# A minibinder at the strand edge of a YraN family protein

The binder covered a surface of a YraN family protein from Actinomycetaceae that comprised an exposed strand edge, a hydrophobic patch beside it and a neighbouring loop. The target sequence may represent one domain of the protein. Every structure and binding outcome here was predicted by computation, and none was measured.

Target sequence: MSVNITTDTTQKIGRNGEAAAARFLEQRGYAIVAANWRNGRDGEIDLIATIDDLIVFVEVKTRRRIGAHGALEAVSPLKLARMQRVALAWLAHAGELSARYRFDVIGVHVAPGLEPAFAWLQDVAQ

Starting binder, 63 residues: MTREEKKKKLEEVLEKVKSGRIVPVGMDNLDELLAFFEAVLIFEGVPVDEEFKEMIREEIKKQ

The predicted pose of the binder on its target:
């Protein structure tokens, strides 16, 4: 196994992690309705998914190591507040202001030659 | 945090795992599961010292 194969850029690792999280949710019955949806200066939502009548806004955190600095680290209150503002913008844009919704975080741990591992935290804005 | 407070917080996280609110997938050894619980606690604003890590390890082994 070559160590050099594992040196993807942070951006490419993030895109691979987002794709893995999307597939993970689809396998569990979710439909992905948007990815990397941006609202001006507030930022973006990594994935927007639906299941039944519930809309789920997902932050995806990707890391190459499972350890003390796992993928869940660093979702600050400021980041969560920005996510809430972007989510409201999407709900207005989609005509879904009355919809039920929640915020999830999916940590994705990737390693060369291994299937991704996931840490899925549901409903984190409560 | 006292040891009793740490134990109660860990029990709360375990209940979220058992109910499916927090889901570890593809984590099948002690080190990976410890990292998962540590990350969840840190995400919830709970500092994790070495005593707490040992408590988590002990709880994982029981499961």
């Amino acid at each position: 196994m070559s160590v050099n194969i594992t040196t993807d850029t942070t951006q490419k690792i993030g895109r691979n992690g987002e794709a893995a999280a999307a597939r993970f949710l689809e396998q569990r019955g979710y439909a992905i309705v948007a990815a990397n949806w941006r609202n001006g200066r507030d930022g973006e939502i990594d994935l927007i998914a639906t299941i039944d009548d519930l809309i789920v806004f997902v932050e995806v955190k990707t890391r190459r190591r499972i350890g003390a600095h796992g993928a869940l680290e660093a979702v600050s209150p400021l980041k969560l507040a920005r996510m809430q503002r972007v989510a409201l913008a999407w709900l207005a844009h989609a005509g879904e202001l009355s919809a039920r919704y929640r915020f999830d975080v999916i940590g994705v741990h990737v390693a060369p030659g291994l299937e991704p591992a996931f840490a899925w935290l549901q409903d984190v804005a409560q | 945090m006292t040891r009793e407070e740490k134990k109660k917080k860990l029990e709360e996280v375990l209940e979220k795992v058992k109910s499916g609110r927090i889901v570890p997938v593809g984590m099948d050894n002690l080190d990976e599961l410890l990292a998962f619980f540590e990350a969840v606690l840190i995400f919830e604003g709970v500092p994790v010292d070495e005593e707490f890590k040992e408590m988590i390890r002990e709880e994982i082994k029981k499961q």

In the starting model, the binder's short strand and the loop before it, residues 20 to 25, ran along target F118 to Q122. The binder's second helix lay across target I66, L72, V75, V105, A119, L121 and V124. Each step was made on the parent, the best design up to that point, and its substitutions were carried forward only if it became the new parent. Substitutions always refer to the binder.

## The second helix and the surface beneath it

Step 1 was D31E+F43A. D31 had no steady target contact, while F43 packed against target V75, V105, L121 and V124. Per the model, binding moved sharply downward, and no reliable complex emerged. Removing a large ring from a hydrophobic patch seemed the likelier cause, although the two substitutions were not separated.

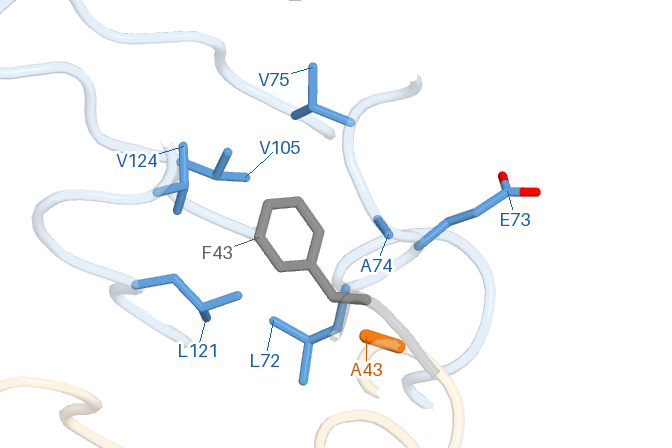
F43A near target V75, V105, L121 and V124, with the old side chain gray, the new one orange and target residues blue, as in all close-ups. Each close-up shows one of several predicted models, with close polar atoms joined by dashes; the text goes by what most predictions agree on, which may be fewer bonds.

Step 2 was V23R+A35I+V40E+F43L. V23 paired its backbone with target W120 and packed on it, A35 rested on target I66, V40 grazed target L72 and L121, and F43 sat in its patch. The variant was probably a far weaker binder than the parent, and the model could not place it with confidence. A charge beside leucines and the loss of the ring were both plausible costs.

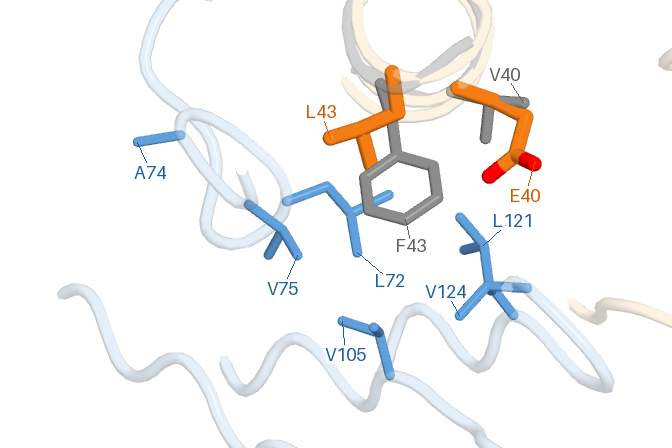
F43L and V40E laid onto the parent's pose, near target L72, V75, V105 and L121.

Step 3 was A35E+A39G+F43Y. The two alanines packed on target I66 and L72 respectively, and F43 on the hydrophobic patch. The combination was likely beneficial for binding, and it became the parent. Y43 kept the phenylalanine's contacts and added target L72, which G39 now only brushed. E35 lay lightly against target I66, A68, G70 and H109. Glycine may have made room for the ring to settle against L72, but no single substitution could be credited.

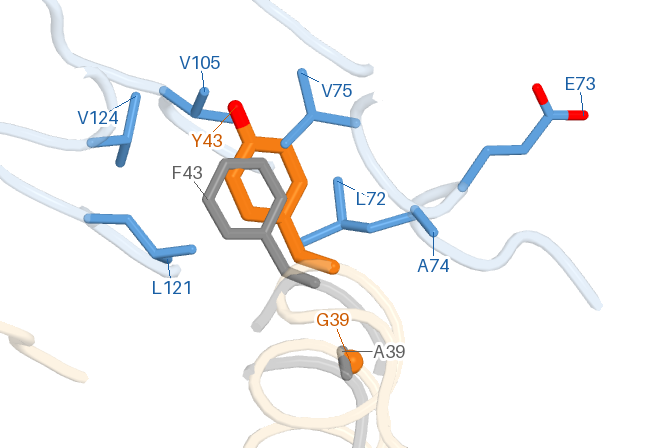
F43Y and A39G near target L72, V75, V105, L121 and V124.

Step 4 was E32Q+E35K. In the new parent, E32 formed a salt bridge with target R65, and E35 skimmed the loop that followed. Predicted binding was severely impaired, with no dependable placement. Two negative charges were removed and a positive one added near a target arginine, which may have made this face electrostatically unfavourable.

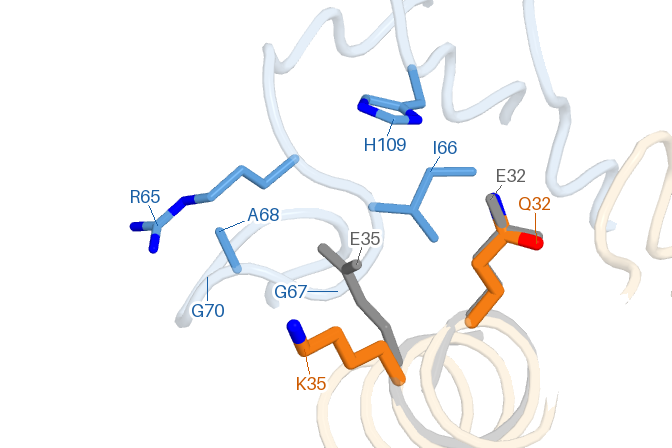
E35K and E32Q near target R65, I66, G67, A68, G70 and H109.

## The strand edge and its flanks

Step 5 was R21K+V40A. R21 paired its backbone with target Q122 and also hydrogen-bonded to the backbone of Q122 and D123. V40 just reached target L121. Computed binding went down steeply. K21 kept the bonds to Q122 but not D123, and A40 grazed target L72. Elsewhere, binder Y43 gained target A74 and binder M27 lost target F118. Lysine probably could not match arginine's spread of hydrogen-bond donors, and the smaller residue at 40 may also have loosened the binder's own packing.

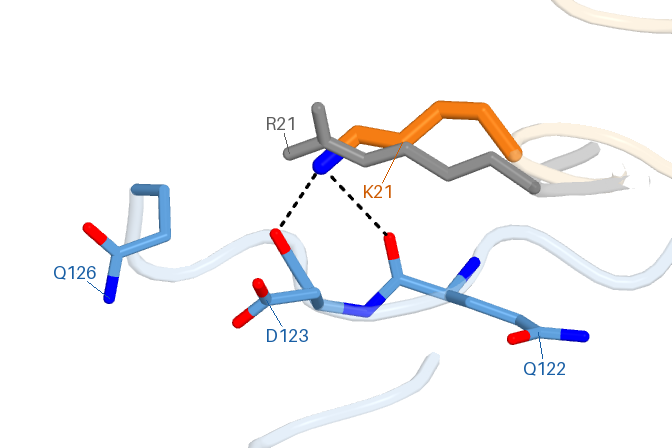
R21K near target Q122, D123 and Q126.

Step 6 was L14V+P24K+M27I+I42T. L14 had no steady target contact, P24 grazed target F118, M27 packed on target H109 and A117 to A119, and I42 brushed target L72 to A74. The substitutions boosted predicted affinity, and all four entered the parent. K24 and T42 kept the light contacts, V14 made none, I27 only skimmed A117 to A119, and the salt bridge from binder E32 to target R65 disappeared. These contacts did not explain the gain. Replacing a strand proline may have regularised the backbone, but that was not tested alone.

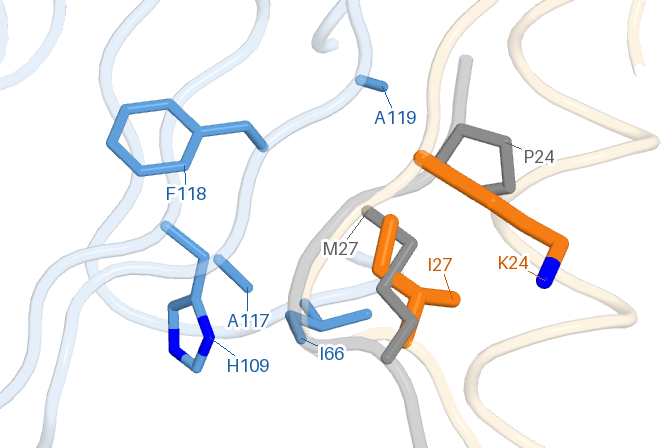
M27I and P24K near target H109, A117, F118 and A119.

Step 7 was I22L+V23G+I27P. I22 packed on target L121, V23 paired with and packed on target W120, and I27 lightly touched target A117 to A119. In the model, binding fell far below the parent's, and the binder had no well-defined position. Isoleucine and valine branch close to the backbone and favour strands, so leucine and especially glycine may have destabilised the pairing.

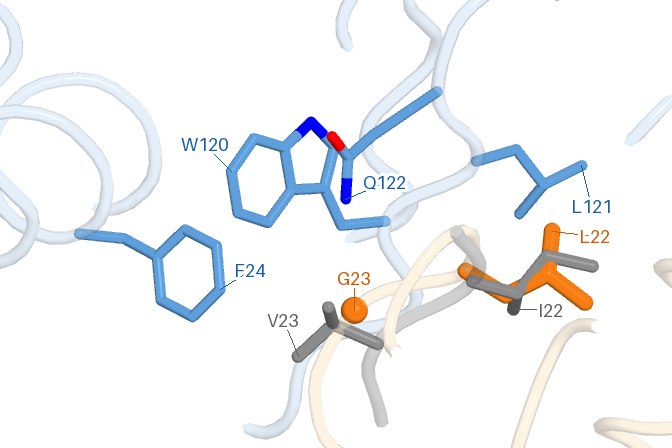
V23G and I22L laid onto the parent's pose, near target F24, W120, L121 and Q122.

Step 8 was K24P+E35A+Y43F. K24 grazed target F118, and E35 now packed on target G67 and hydrogen-bonded to its backbone. Y43 filled the patch and made a backbone hydrogen bond with target V75. The variant was expected to bind much more weakly, and no credible complex was found. Alanine could not make the glutamate's hydrogen bond, and proline may have strained the strand. All three residues had been present in the starting design, so their cost probably depended on the other substitutions made since.

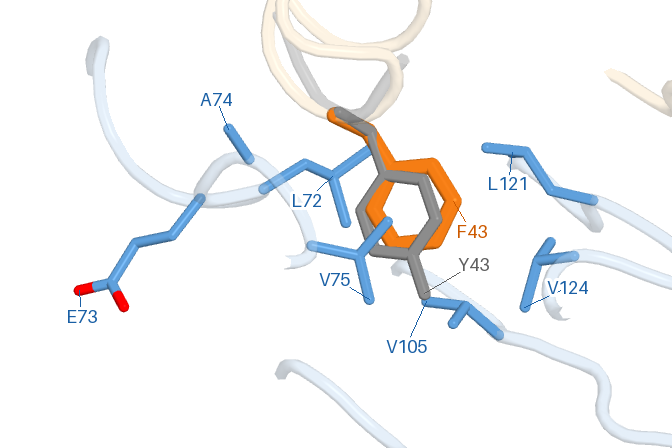
Y43F laid onto the parent's pose, near target L72, V75, V105, L121 and V124.

Step 9 was R21W+E38K. Besides its backbone pairing with target Q122, R21 hydrogen-bonded to the target D123 backbone and to Q126. E38 packed on target H69. The pair was likely very detrimental to binding. W21 packed on Q122 and kept a backbone bond to it, but lost D123 and Q126, while K38 made no steady contact. Packing by the ring apparently did not make up for the contacts lost at the two sites.

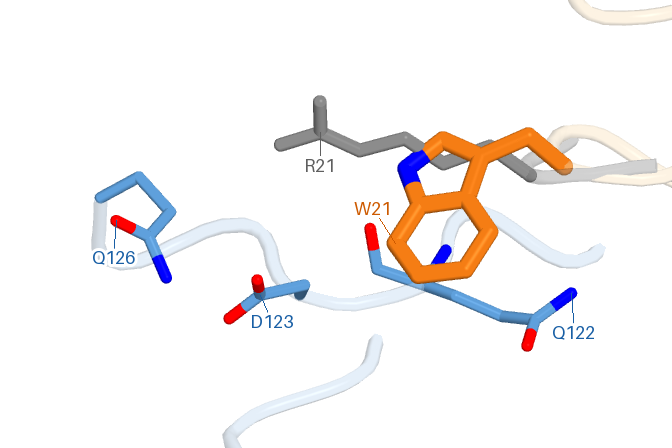
R21W near target Q122, D123 and Q126.

Step 10 was V25K+E35A. V25 packed on target F24 and F118 and paired with the F118 backbone, while E35 held target G67. Modelled binding was impaired relative to the parent. K25 preserved the valine's contacts but brought a positive charge close to target R28. A35 lost touch with the target, and binder R21 gained a bond to the target Q122 backbone. Charge repulsion and the missing loop bond could each have contributed.

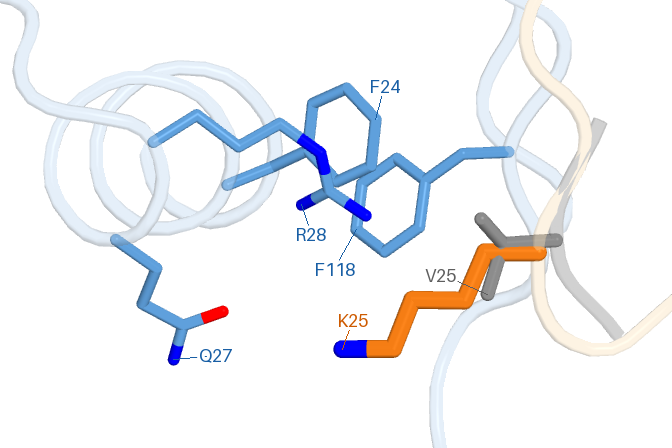
V25K near target F24, Q27, R28 and F118.

Step 11 was R21E+K53T. R21 bonded to target Q122, D123 and Q126, whereas K53, in the third helix, had no steady target contact. Predicted binding dropped a long way. E21 lost all those hydrogen bonds and only brushed target W120 and Q122, and T53 remained out of contact. This pointed to position 21, where a carboxylate could not donate to backbone carbonyls and may have been repelled by target D123.

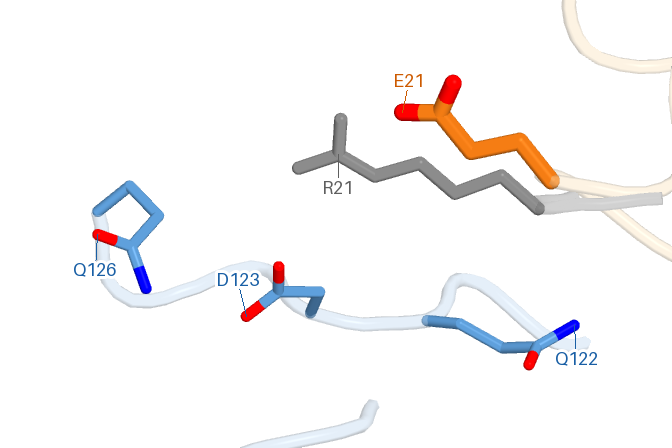
R21E near target Q122, D123 and Q126.

## The hydrophobic patch and the target loop

Step 12 was R21T+E35K+E38K+Y43L. The old residues held target Q122, D123 and Q126 (R21), G67 (E35), H69 (E38) and the patch (Y43). The substitutions heavily compromised expected affinity, leaving the binder's placement uncertain. With the arginine shortened, two charges reversed and the ring removed, the loss could not be assigned to one site.

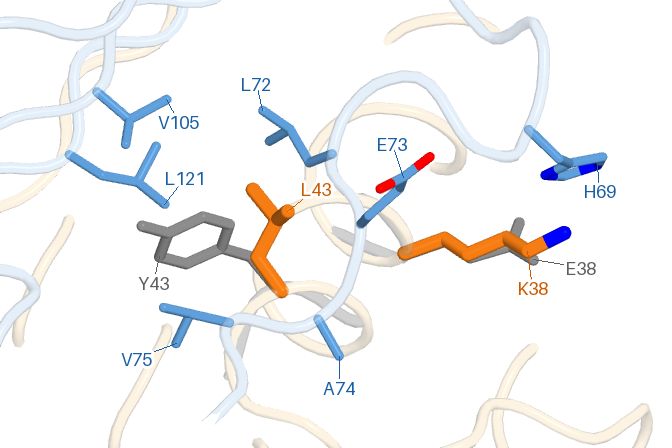
Y43L and E38K laid onto the parent's pose, near target H69, L72, V75, V105 and L121.

Step 13 was E38S+Y43A+F52M. E38 packed on target H69, Y43 on target L72, V75, V105, L121 and V124, and F52 had no steady target contact. The model put binding well below the parent's, by a large margin. A43 retained only L72 and lost the backbone bond to V75, while neither S38 nor M52 held the target. The vacated patch was the most evident cost, though replacing F52 may also have disturbed the binder's fold.

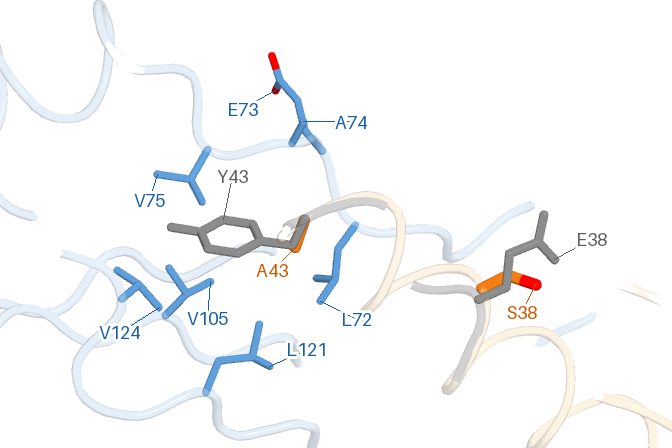
Y43A and E38S, with target L72, V75, V105, L121 and V124.

Step 14 was R21K+G39A. R21 had its bonds to target Q122, D123 and Q126, and G39 grazed target L72. This was probably a much weaker binder than the parent. K21 bonded only to Q122. A39 and binder F36 now packed on L72, and binder I27 on target A119. Binder Y43 lost target L72 and V105 while gaining a bond to the target V124 backbone. The added methyl may have displaced the ring, compounding a loss at position 21 like that in step 5.

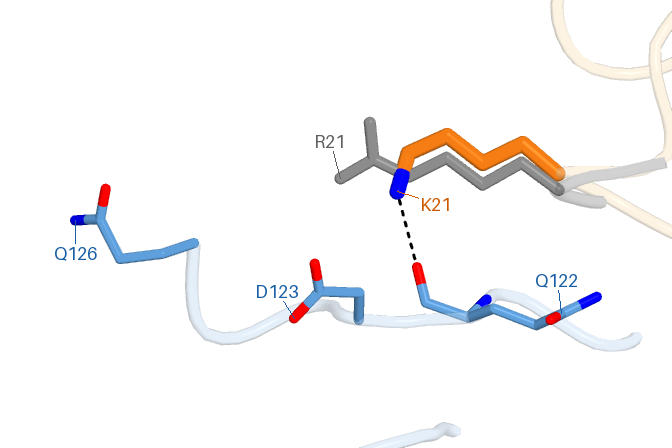
R21K with target Q122, D123 and Q126.

Step 15 was V23D+E38Y+Y43S. V23 lay against target W120, E38 against target H69, and Y43 in the patch. The set was likely highly detrimental to binding, and the model settled on no trustworthy arrangement. Aspartate is a poor strand former and serine is small and polar, so both hydrophobic contacts were probably weakened together.

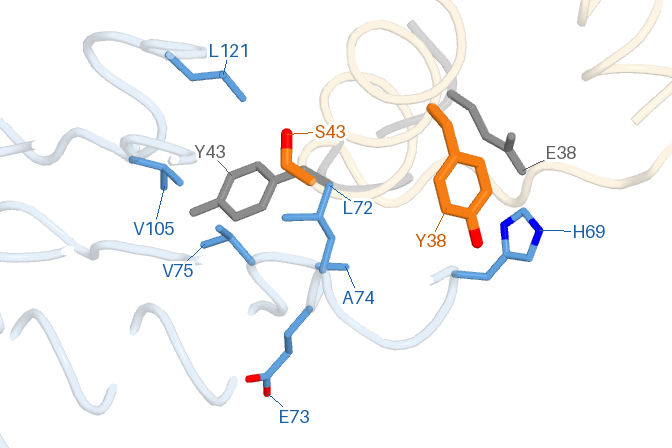
Y43S and E38Y, with target H69, L72, V75, V105 and L121.

Step 16 was N29T+E35D. N29 had no steady target contact, and E35 packed on target G67 and bonded to its backbone. Computed binding improved, and the variant became the parent. D35 hydrogen-bonded to the backbone of target H69 and G70 and packed on H69. T29 stayed out of contact, and binder R21 lost its bond to target Q126. The shorter acid seemed better placed to accept bonds from the loop's amides, although T29 could have helped indirectly.

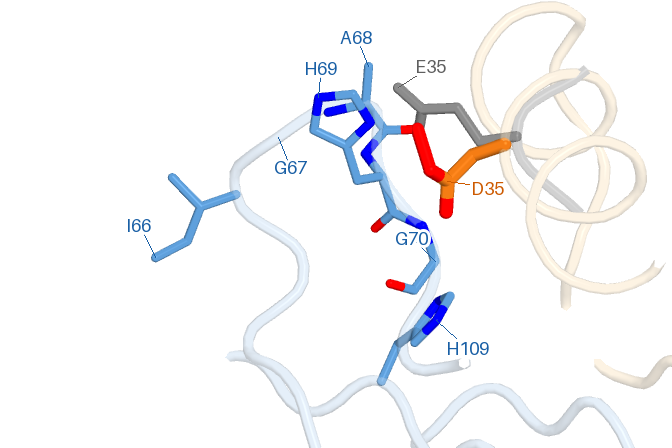
E35D near target G67, A68, H69 and G70.

Step 17 was V23Y+G26W+D35Y+F36I. V23 paired with target W120, G26 grazed target A117, D35 held target H69 and G70, and F36 packed on target A119. Predicted binding went down drastically, and no convincing complex remained. Three new aromatic side chains may have crowded the interface, and the carboxylate that bound the loop was gone.

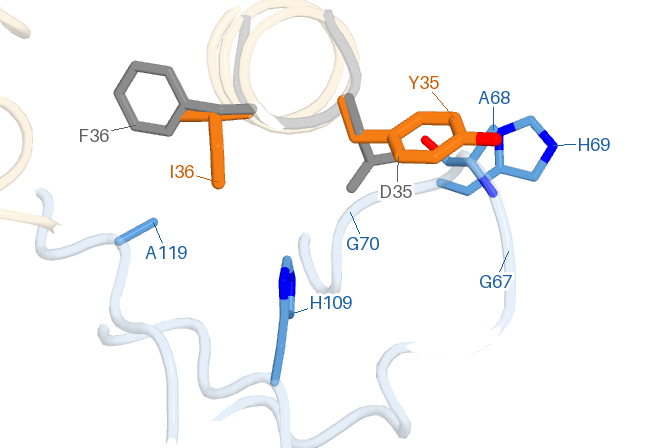
D35Y and F36I laid onto the parent's pose, near target H69, G70, H109 and A119.

Step 18 was R21Y+G39F. R21 bonded to the backbone of target Q122 and D123, and G39 lightly touched target L72. The pair compromised modelled affinity. Y21 still hydrogen-bonded to Q122 and D123 and packed on D123. F39 reached target K61, V105, G107, A119 and L121, while binder Y43 gained target K61 and lost V124. The extra packing brought no net benefit, perhaps because the new ring competed with Y43 for the patch.

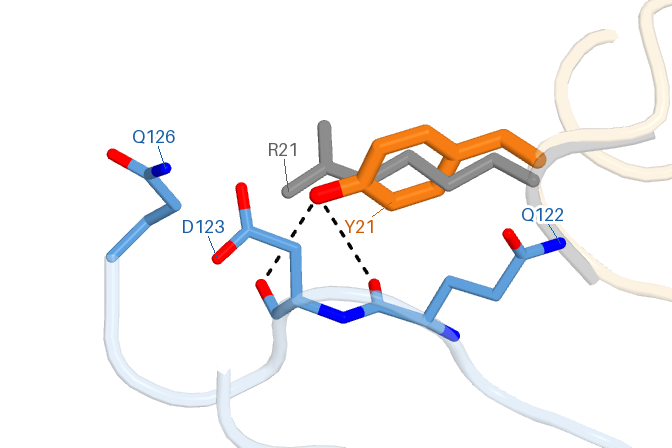
R21Y near target Q122, D123 and Q126.

Step 19 was V25Y+D31E+Y43A. V25 packed on target F24 and F118, D31 had no steady target contact, and Y43 occupied the patch. Per the model, binding moved downward. Y25 kept the valine's packing and backbone pairing, E31 brushed target I66 and G67, and A43 touched only target L72. The emptied patch was again the likely cost. The contacts did not show why the loss was milder than in the earlier variants with alanine here.

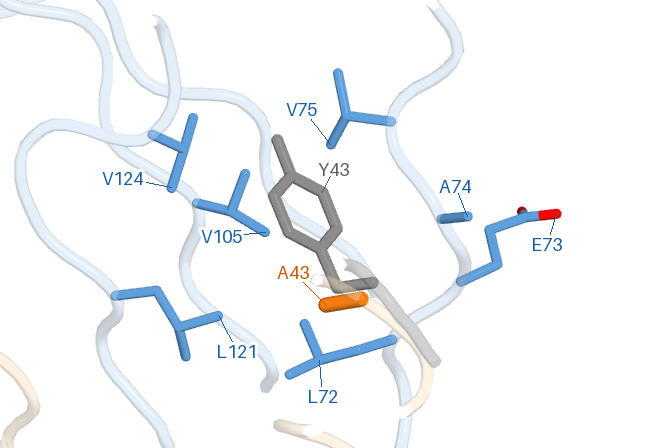
Y43A near target L72, V75, V105, L121 and V124.

## The whole interface

The best design came from step 16 and differed from the start by L14V+P24K+M27I+N29T+A35D+A39G+I42T+F43Y. It was predicted to bind far better than the starting design, with a confidently modelled interface.

Final binder: MTREEKKKKLEEVVEKVKSGRIVKVGIDTLDELLDFFEGVLTYEGVPVDEEFKEMIREEIKKQ

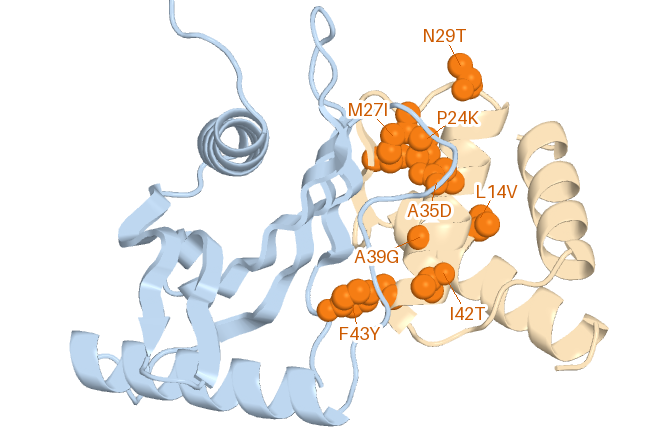
The final complex, with the target pale blue, the binder pale orange and the side chains that differ from the start as orange spheres.

The predictions favoured a binder that paired with the target's strand edge through the backbone of positions 20, 21, 23 and 25. Branched hydrophobic residues suited this strand, with I22 on target L121, V23 on target W120, and V25 on target F24 and F118. Arginine was preferred at 21, where it reached the target D123 backbone. Every variant that replaced it fared worse in the model, including those with lysine.

On the helix, the predictions favoured tyrosine at 43 to fill the patch of target L72, V75, V105, L121 and V124, with glycine at 39 leaving it room and F36 resting on target A119. At 35 they favoured an acid, best of all aspartate, accepting hydrogen bonds from the backbone of target H69 and G70.

The computed outcomes argued against small or non-aromatic residues at 43, added bulk at 39, glycine or charge at 23, and lysine at 25, 35 or 38. Since every step combined substitutions, these preferences were inferences, best supported at positions 21, 35 and 43, where several variants pointed the same way.